Editing a minibinder against a transposase family protein

The target is a transposase family protein from Anaerolineae, possibly a single domain of it: MGILIGQEAKPMITFENLSKRPSTFKSFTGVSVVAFEELLAQVTPLWVESERARLARPQRKRAIGGGRKPALALREQLLLTLVWLRLYLTTEALGDLFGIDKATVSRYTRRRLPVLRALARPP

The starting minibinder is: MRYRRMSPEDREKYNEAFSKFLSLVIKHGRLDRKHKYSELSPEAQEAFDRIYRLWNDWLDYRSKGGGDYRLPESYHRKFREEYEKLVKLLER

The two are predicted to dock like this:
Amino acid sequence: MGILIGQEAKPMITFENLSKRPSTFKSFTGVSVVAFEELLAQVTPLWVESERARLARPQRKRAIGGGRKPALALREQLLLTLVWLRLYLTTEALGDLFGIDKATVSRYTRRRLPVLRALARPP
Amino acid sequence: MRYRRMSPEDREKYNEAFSKFLSLVIKHGRLDRKHKYSELSPEAQEAFDRIYRLWNDWLDYRSKGGGDYRLPESYHRKFREEYEKLVKLLER
């Protein structure tokens, strides 16, 4: 159990706690832990390239740390996105489960969609 | 618009199809995508393309309303049907 930066809400769902229950992990995300880690490995370089381009823009004070560090690591963001897709939870409910506000949930899911599309795109 | 909640059985069928499609994306994805997609028959490639477009339409629709919008039941049925067609083609 941890303390969120600037917030008292504790996440009910993390990769660490959910992956310890493989059948629950699959129920929440639609994939096995192994498949999730494989997906994360494919997403990571695309994300790193996407974030590098985004952070290079001079007008993004929030992205450069003025308003914030990422509240969740990439692994947690991918987990949140798959749960969002699988369970049809509202962004408010996901925020409560992951310990972040719903605006951040919306931003994370929106940013991850292009990466998921690129992975699935036929050559 | 009026959304009818899916029965538990229909939800399970949709969730299974979604999970298996995501697993196919992982299998035919970027690490070995070119070789695996190109190894599919032309019919299987077309089926994959159709479900890929449905998946993109689903992602676009799902993100409306700040991420809270739900899809109509008919879309879930169409996604499942297209996935079942793809699976039959992959078995050949």
């Amino acid at each position: 159990m941890g303390i969120l930066i600037g917030q008292e809400a504790k996440p009910m769902i993390t990769f660490e706690n959910l992956s310890k229950r493989p059948s629950t992990f699959k129920s929440f995300t639609g994939v096995s832990v192994v498949a999730f880690e494989e997906l994360l490995a494919q997403v990571t370089p695309l994300w790193v390239e996407s974030e590098r381009a985004r952070l290079a823009r001079p007008q993004r004070k929030r992205a450069i740390g003025g308003g914030r560090k990422p509240a969740l690591a990439l692994r947690e963001q991918l987990l949140l996105t798959l749960v969002w897709l699988r369970l049809y939870l509202t962004t408010e409910a996901l925020g409560d489960l992951f310990g972040i506000d719903k605006a951040t949930v919306s931003r994370y899911t929106r940013r991850r969609l292009p990466v998921l599309r690129a992975l699935a795109r036929p050559p | 618009m009026r959304y009818r909640r899916m029965s538990p059985e229909d939800r399970e069928k949709y969730n299974e199809a979604f999970s298996k499609f995501l697993s196919l994306v992982i299998k035919h994805g970027r690490l070995d995508r070119k070789h695996k997609y190109s190894e599919l028959s032309p019919e299987a490639q077309e089926a994959f393309d159709r479900i890929y477009r449905l998946w993109n339409d689903w992602l676009d629709y799902r993100s409306k309303g700040g991420g809270d919008y739900r899809l109509p039941e008919s879309y879930h049925r169409k996604f499942r049907e297209e996935y079942e067609k793809l699976v039959k083609l992959l078995e050949r």

Every structure and every change in binding described here is a computed prediction, not a measurement.

Problem: What happens when the binder takes L31->S in a loop and K64->R in helix 2?

Solution: Predicted affinity increases, and this mutant becomes the working design. Position 31 gives up its packing against target Q42, while position 64 has no lasting contact either way. Binder M6 now meets target Y88, but neither edit clearly explains the gain.

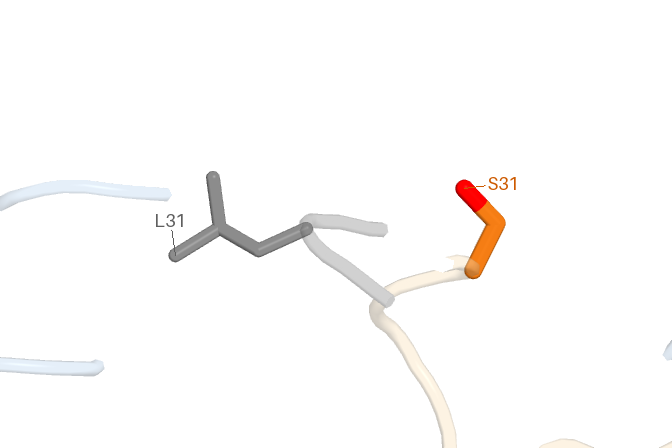
L31->S, with the old binder overlaid on the new pose, the old side chain gray and the new orange; target residues, blue elsewhere, are too distant to appear. These views use one predicted model apiece and draw its polar contacts as dashes; the description keeps to bonds found in a majority of the models.

Problem: How does the binder fare with R62->I in helix 2 and D68->S in the following loop?

Solution: It scores below the working design and cannot be placed reliably on the target. R62 had packed against target W84 and Y88 and hydrogen-bonded to the W84 backbone, while D68 touched target T90 and bonded to the T91 backbone. Isoleucine's side chain cannot hydrogen-bond and serine has less reach, so either edit could be responsible.

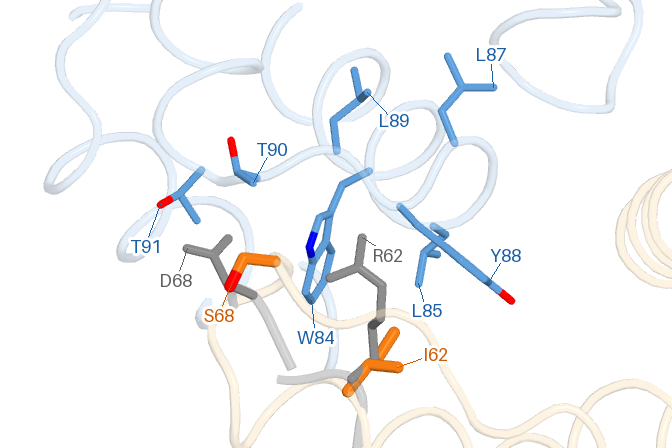
R62->I and D68->S, with target W84, Y88, T90 and T91.

Problem: What about M6->L in the opening loop with N56->D in helix 2?

Solution: The pair is predicted to be harmless, but brings no gain and is not kept. Position 56 trades a hydrogen bond and packing with target R117 for a salt bridge, while position 6 loses target Y88. The effects may cancel, or both may be small.

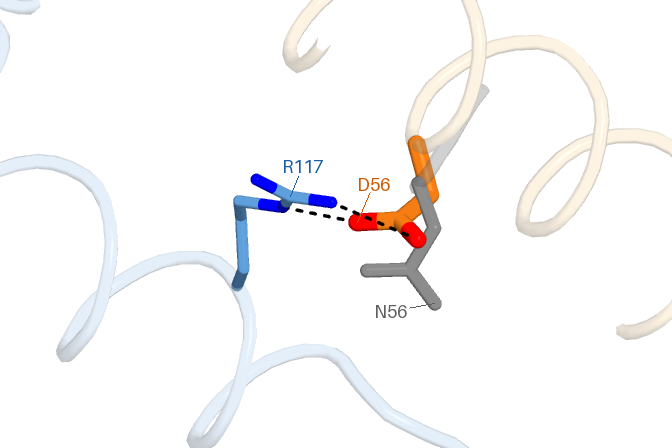
N56->D, with target R117.

Problem: What does N15->D in helix 1 do alone?

Solution: Predicted affinity is lower. N15 had rested against target R86 and hydrogen-bonded to it through its own backbone. An acid beside arginine looks attractive, but the mutant's pose is too uncertain to explain the loss.

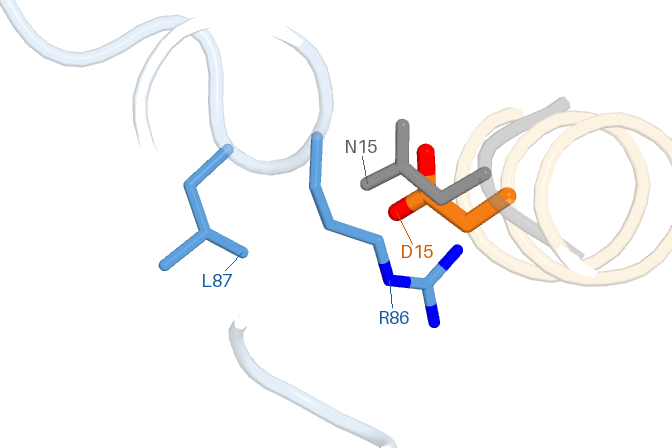
N15->D, with target R86 and L87.

Problem: What follows from L59->W in helix 2 plus the loop edits G67->R and R70->L?

Solution: The mutant underperforms in silico, with no dependable pose. L59 had packed against target L113 and R117, the G67 backbone bonded to target W84, and R70 lay against target Y88. Tryptophan may crowd its site, though the loop edits could matter as much.

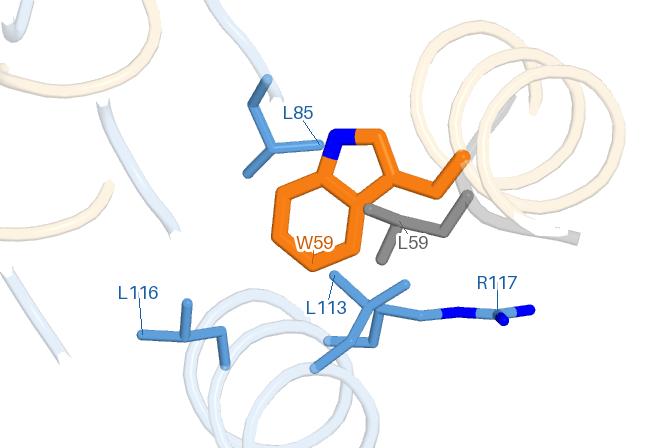
L59->W, with target L85, L113, L116 and R117.

Problem: How do L22->A in helix 1 and L59->F in helix 2 perform?

Solution: Predicted affinity decreases sharply, and no convincing pose emerges. Alanine may be too small to cover target V31 as L22 did, and phenylalanine too bulky beside target L113 and R117. Their effects cannot be separated.

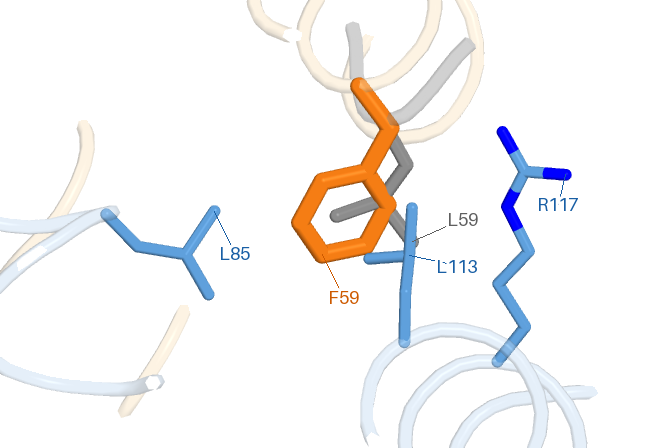
L59->F, with target L85, L113 and R117.

Problem: What if N15->D is paired with the loop edit G67->Y?

Solution: The combination is predicted to be harmful. The old residues made backbone hydrogen bonds to target R86 and W84 respectively, and the new pose is unresolved. Since N15->D also loses alone, tyrosine need not be the cause.

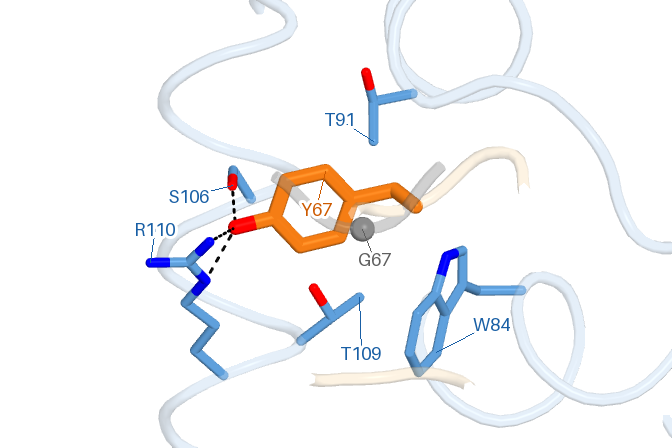
G67->Y, with target W84, T91, S106, T109 and R110.

Problem: Where do the loop edits G66->L and R70->K leave the binder?

Solution: Predicted affinity is about the same, and the working design stands. Position 66 loses its backbone hydrogen bond to target S106, and position 70 leaves target Y88, which binder W58 now packs against. Binder N15 and F18 also lose contacts with target R86. These interactions appear dispensable or compensated here.

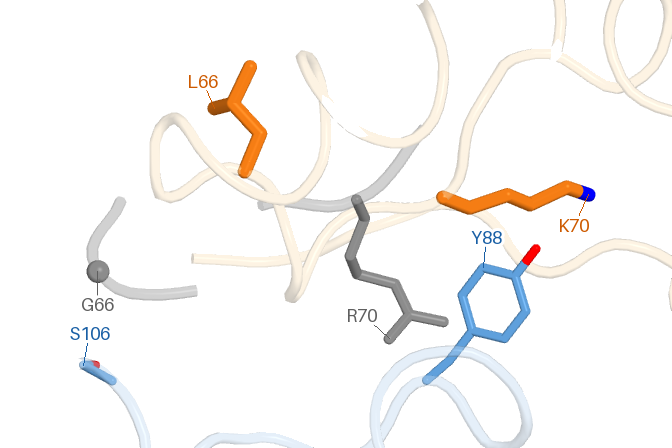
R70->K and G66->L, with target Y88 and S106.

Problem: What do N56->W and L59->W, a turn apart in helix 2, do together?

Solution: Predicted affinity decreases, and the placement becomes uncertain. Both old residues met target R117, with N56 hydrogen-bonding to it, and L59 also touched target L113. Every mutant with an aromatic at 59 has lost, suggesting limited room, though none isolates that edit.

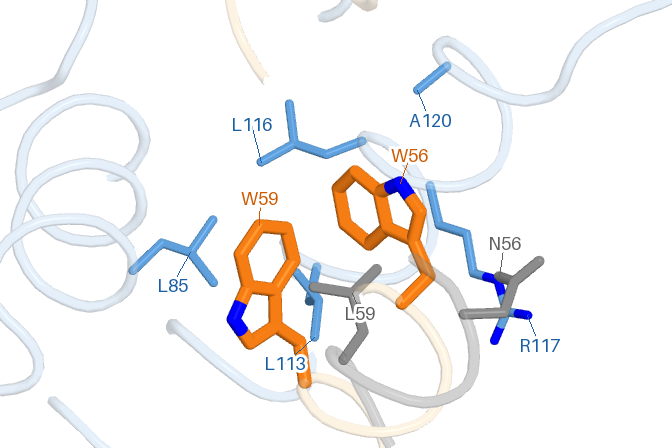
N56->W and L59->W, with target L85, L113, L116, R117 and A120.

Problem: What comes of F18->Q in helix 1 and Y52->F in helix 2?

Solution: The mutant scores about level with the working design and is set aside. Q18 replaces packing against target L85 with hydrogen bonds to its backbone and to target R86. F52, lacking the hydroxyl, loses a bond to the target R117 backbone, and packing thins around target A120, P122 and P123. Gains may offset losses.

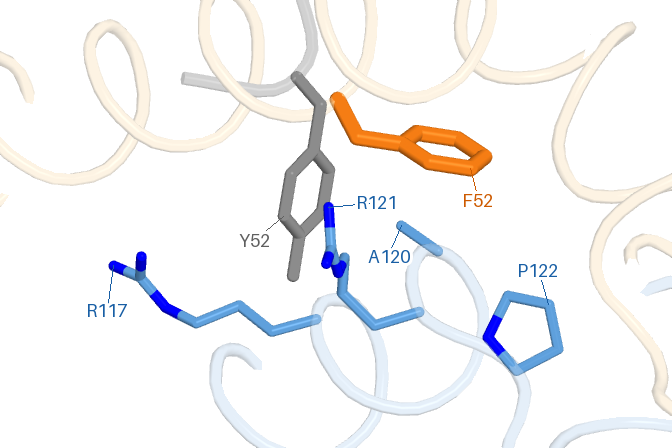
Y52->F, with target R117, A120, R121 and P122.

Problem: What is the effect of S23->E in helix 1?

Solution: The edit is predicted to be helpful and is kept. Serine only grazed target G30 and V31, and glutamate just brushes target K26 and V31. Attraction to the positively charged lysine is a plausible reason, although no firm salt bridge appears.

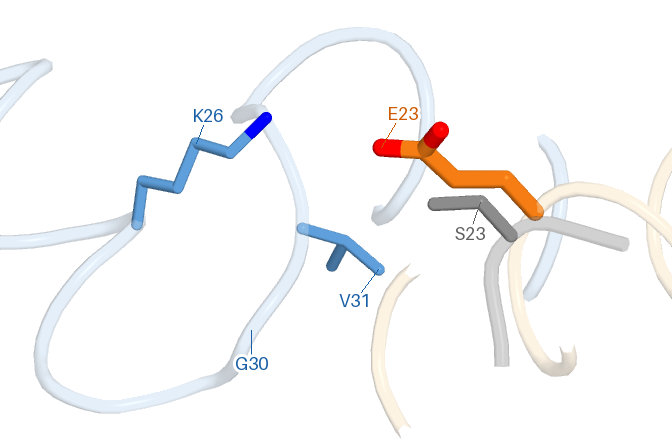
S23->E, with target K26, G30 and V31.

Problem: And K20->R, in the same helix?

Solution: It scores below the working design. The charge is unchanged and neither side chain holds a lasting target contact, so the contacts offer no explanation.

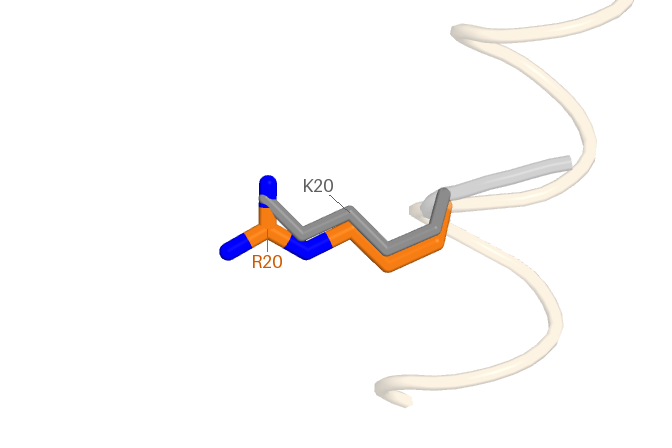
K20->R, with no target residue near enough to show.

Problem: What happens when N15->D comes with the loop edits E39->D and S74->D?

Solution: Predicted affinity is higher, and all three edits join the working design. D15 trades the backbone hydrogen bond for a salt bridge with target R86, while positions 39 and 74 stay off the interface. Binder E23 gains packing with target V31 and a hydrogen bond to the S32 backbone. Binder Y3 meets target Y88 as M6, Y14 and R62 leave it. Since N15->D lost twice before, the salt bridge alone is unlikely to explain the gain.

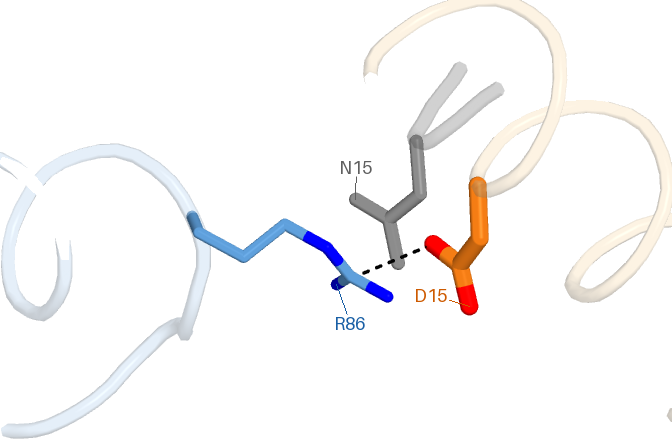
N15->D, with target R86.

Problem: How do L22->F and E23->P, neighbours in helix 1, fare?

Solution: The mutant underperforms badly in silico, without a trustworthy pose. Both old residues lay against target V31, and E23 also met target A35 and the S32 backbone. Proline removes the acid and may distort the helix, while phenylalanine may not fit where leucine did.

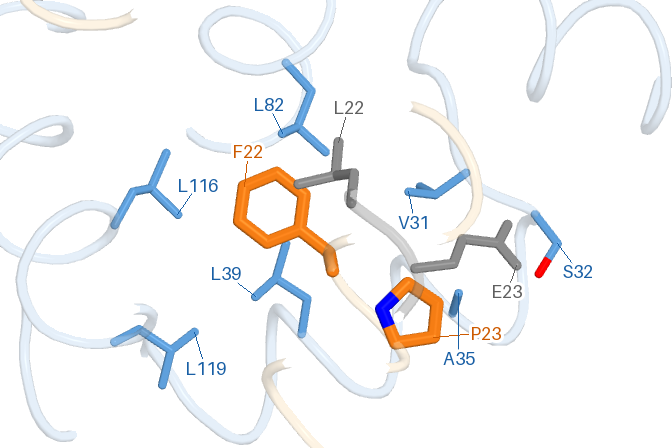
L22->F and E23->P, with target V31, S32, A35 and L39.

Problem: What about Y3->W in the opening loop and S63->I in helix 2?

Solution: Predicted affinity is lower. I63 packs against target L113, which serine only skimmed, but position 3 loses target Y88. Binder H76 also loses its hydrogen bond to Y88, and binder E23 leaves target A35. These losses may outweigh the new hydrophobic contact.

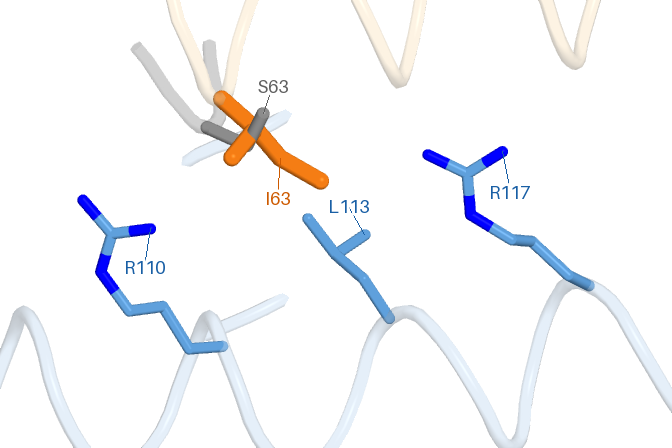
S63->I, with target R110, L113 and R117.

Problem: What results from Y14->S in helix 1 with F48->I and N56->R in helix 2?

Solution: The mutant scores far below the working design. R56 gains a hydrogen bond to the target A120 backbone but sets a positive charge beside target R117, which probably repels it. Position 48 loses target P122, and position 14 still only grazes target Y88. The pose shifts and binder E23 leaves target V31, S32 and A35, so the blame may be shared.

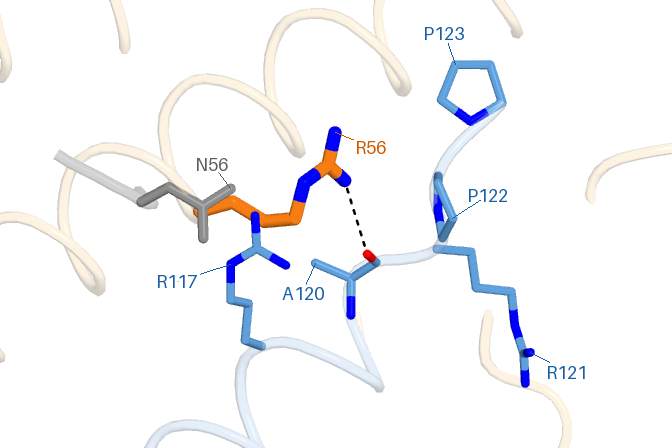
N56->R, with target R117, A120, R121, P122 and P123.

Problem: What do the loop edits R4->F and G66->D bring?

Solution: The mutant outperforms the working design in silico and replaces it. Neither old residue held the target steadily. Now F4 packs against target Y88 and D66 hydrogen-bonds to target T91, including its backbone. Binder F21 and W55 gain target A120, while binder R30 loses a salt bridge with target E38. Either edit could supply the benefit.

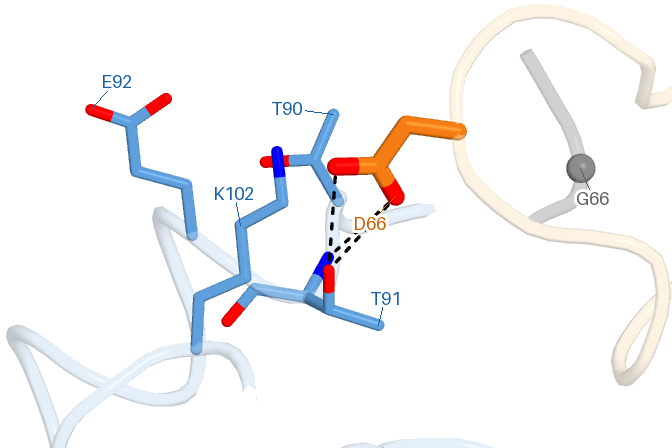
G66->D, with the old binder overlaid on the new pose beside target T90, T91, E92 and K102.

Problem: How does the binder respond to H28->N in helix 1 and D49->R in helix 2?

Solution: Predicted affinity increases, and both edits are kept. Position 28 stays off the interface, position 49 only brushes target P122 either way, and binder K34 loses target P123. The contacts do not account for the gain.

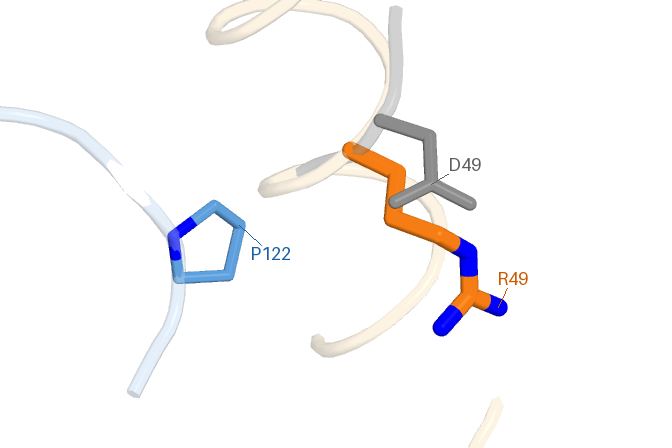
D49->R, with target P122.

Problem: What do L54->I and D57->E in helix 2 do?

Solution: They are predicted to be very harmful. Neither position has a lasting target contact before or after, yet binder E23 loses target V31, S32 and A35 while binder R49 settles against target P122. An indirect change in helix packing is possible, but the cause is unclear.

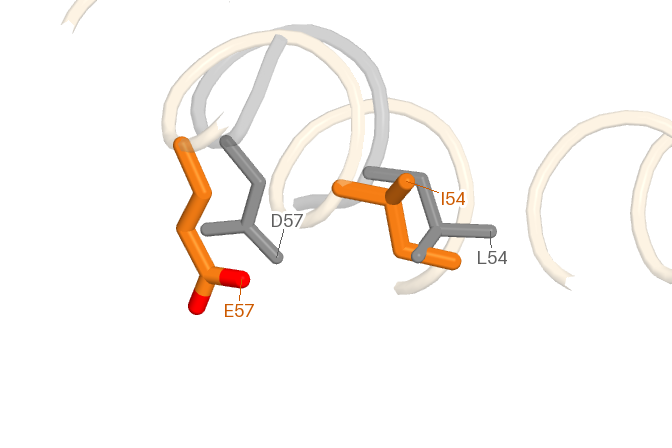
L54->I and D57->E, with no target residue near enough to show.

The best design carries R4->F, N15->D, S23->E, H28->N, L31->S, E39->D, D49->R, K64->R, G66->D and S74->D. Its predicted affinity is far higher than the starting binder's, and its interface is modelled with confidence. Its sequence is: MRYFRMSPEDREKYDEAFSKFLELVIKNGRSDRKHKYSDLSPEAQEAFRRIYRLWNDWLDYRSRGDGDYRLPEDYHRKFREEYEKLVKLLER

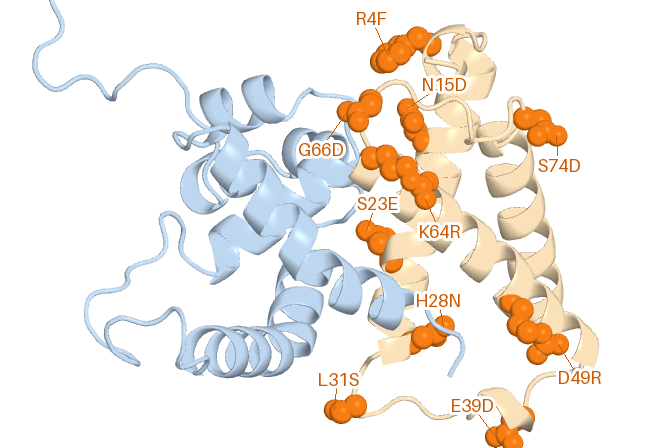
The final complex, with the target pale blue, the binder pale orange and the changed side chains as orange spheres.

The predictions favor a hydrophobic core, with binder L22 on target V31, F18 and W58 on target L85, L59 against target L113 and L116, and the aromatics F21, F48, Y52 and W55 around target A120 to P122. Binder Y3 and F4 cover target Y88, and H76 hydrogen-bonds to it. Around this core they favor acids facing the target's basic residues: E23 by K26, D60 by R117 and, depending on the accompanying edits, D15 by R86. Binder position 56 appears to suit asparagine or aspartate, and R62 supplies hydrogen bonds to the target's backbone.

The predictions disfavor resizing L22, aromatics at 59, positive charge at 56 and proline at 23, though each was tried only alongside other edits. They also suggest checking even conservative edits away from the interface, which can change predicted affinity greatly.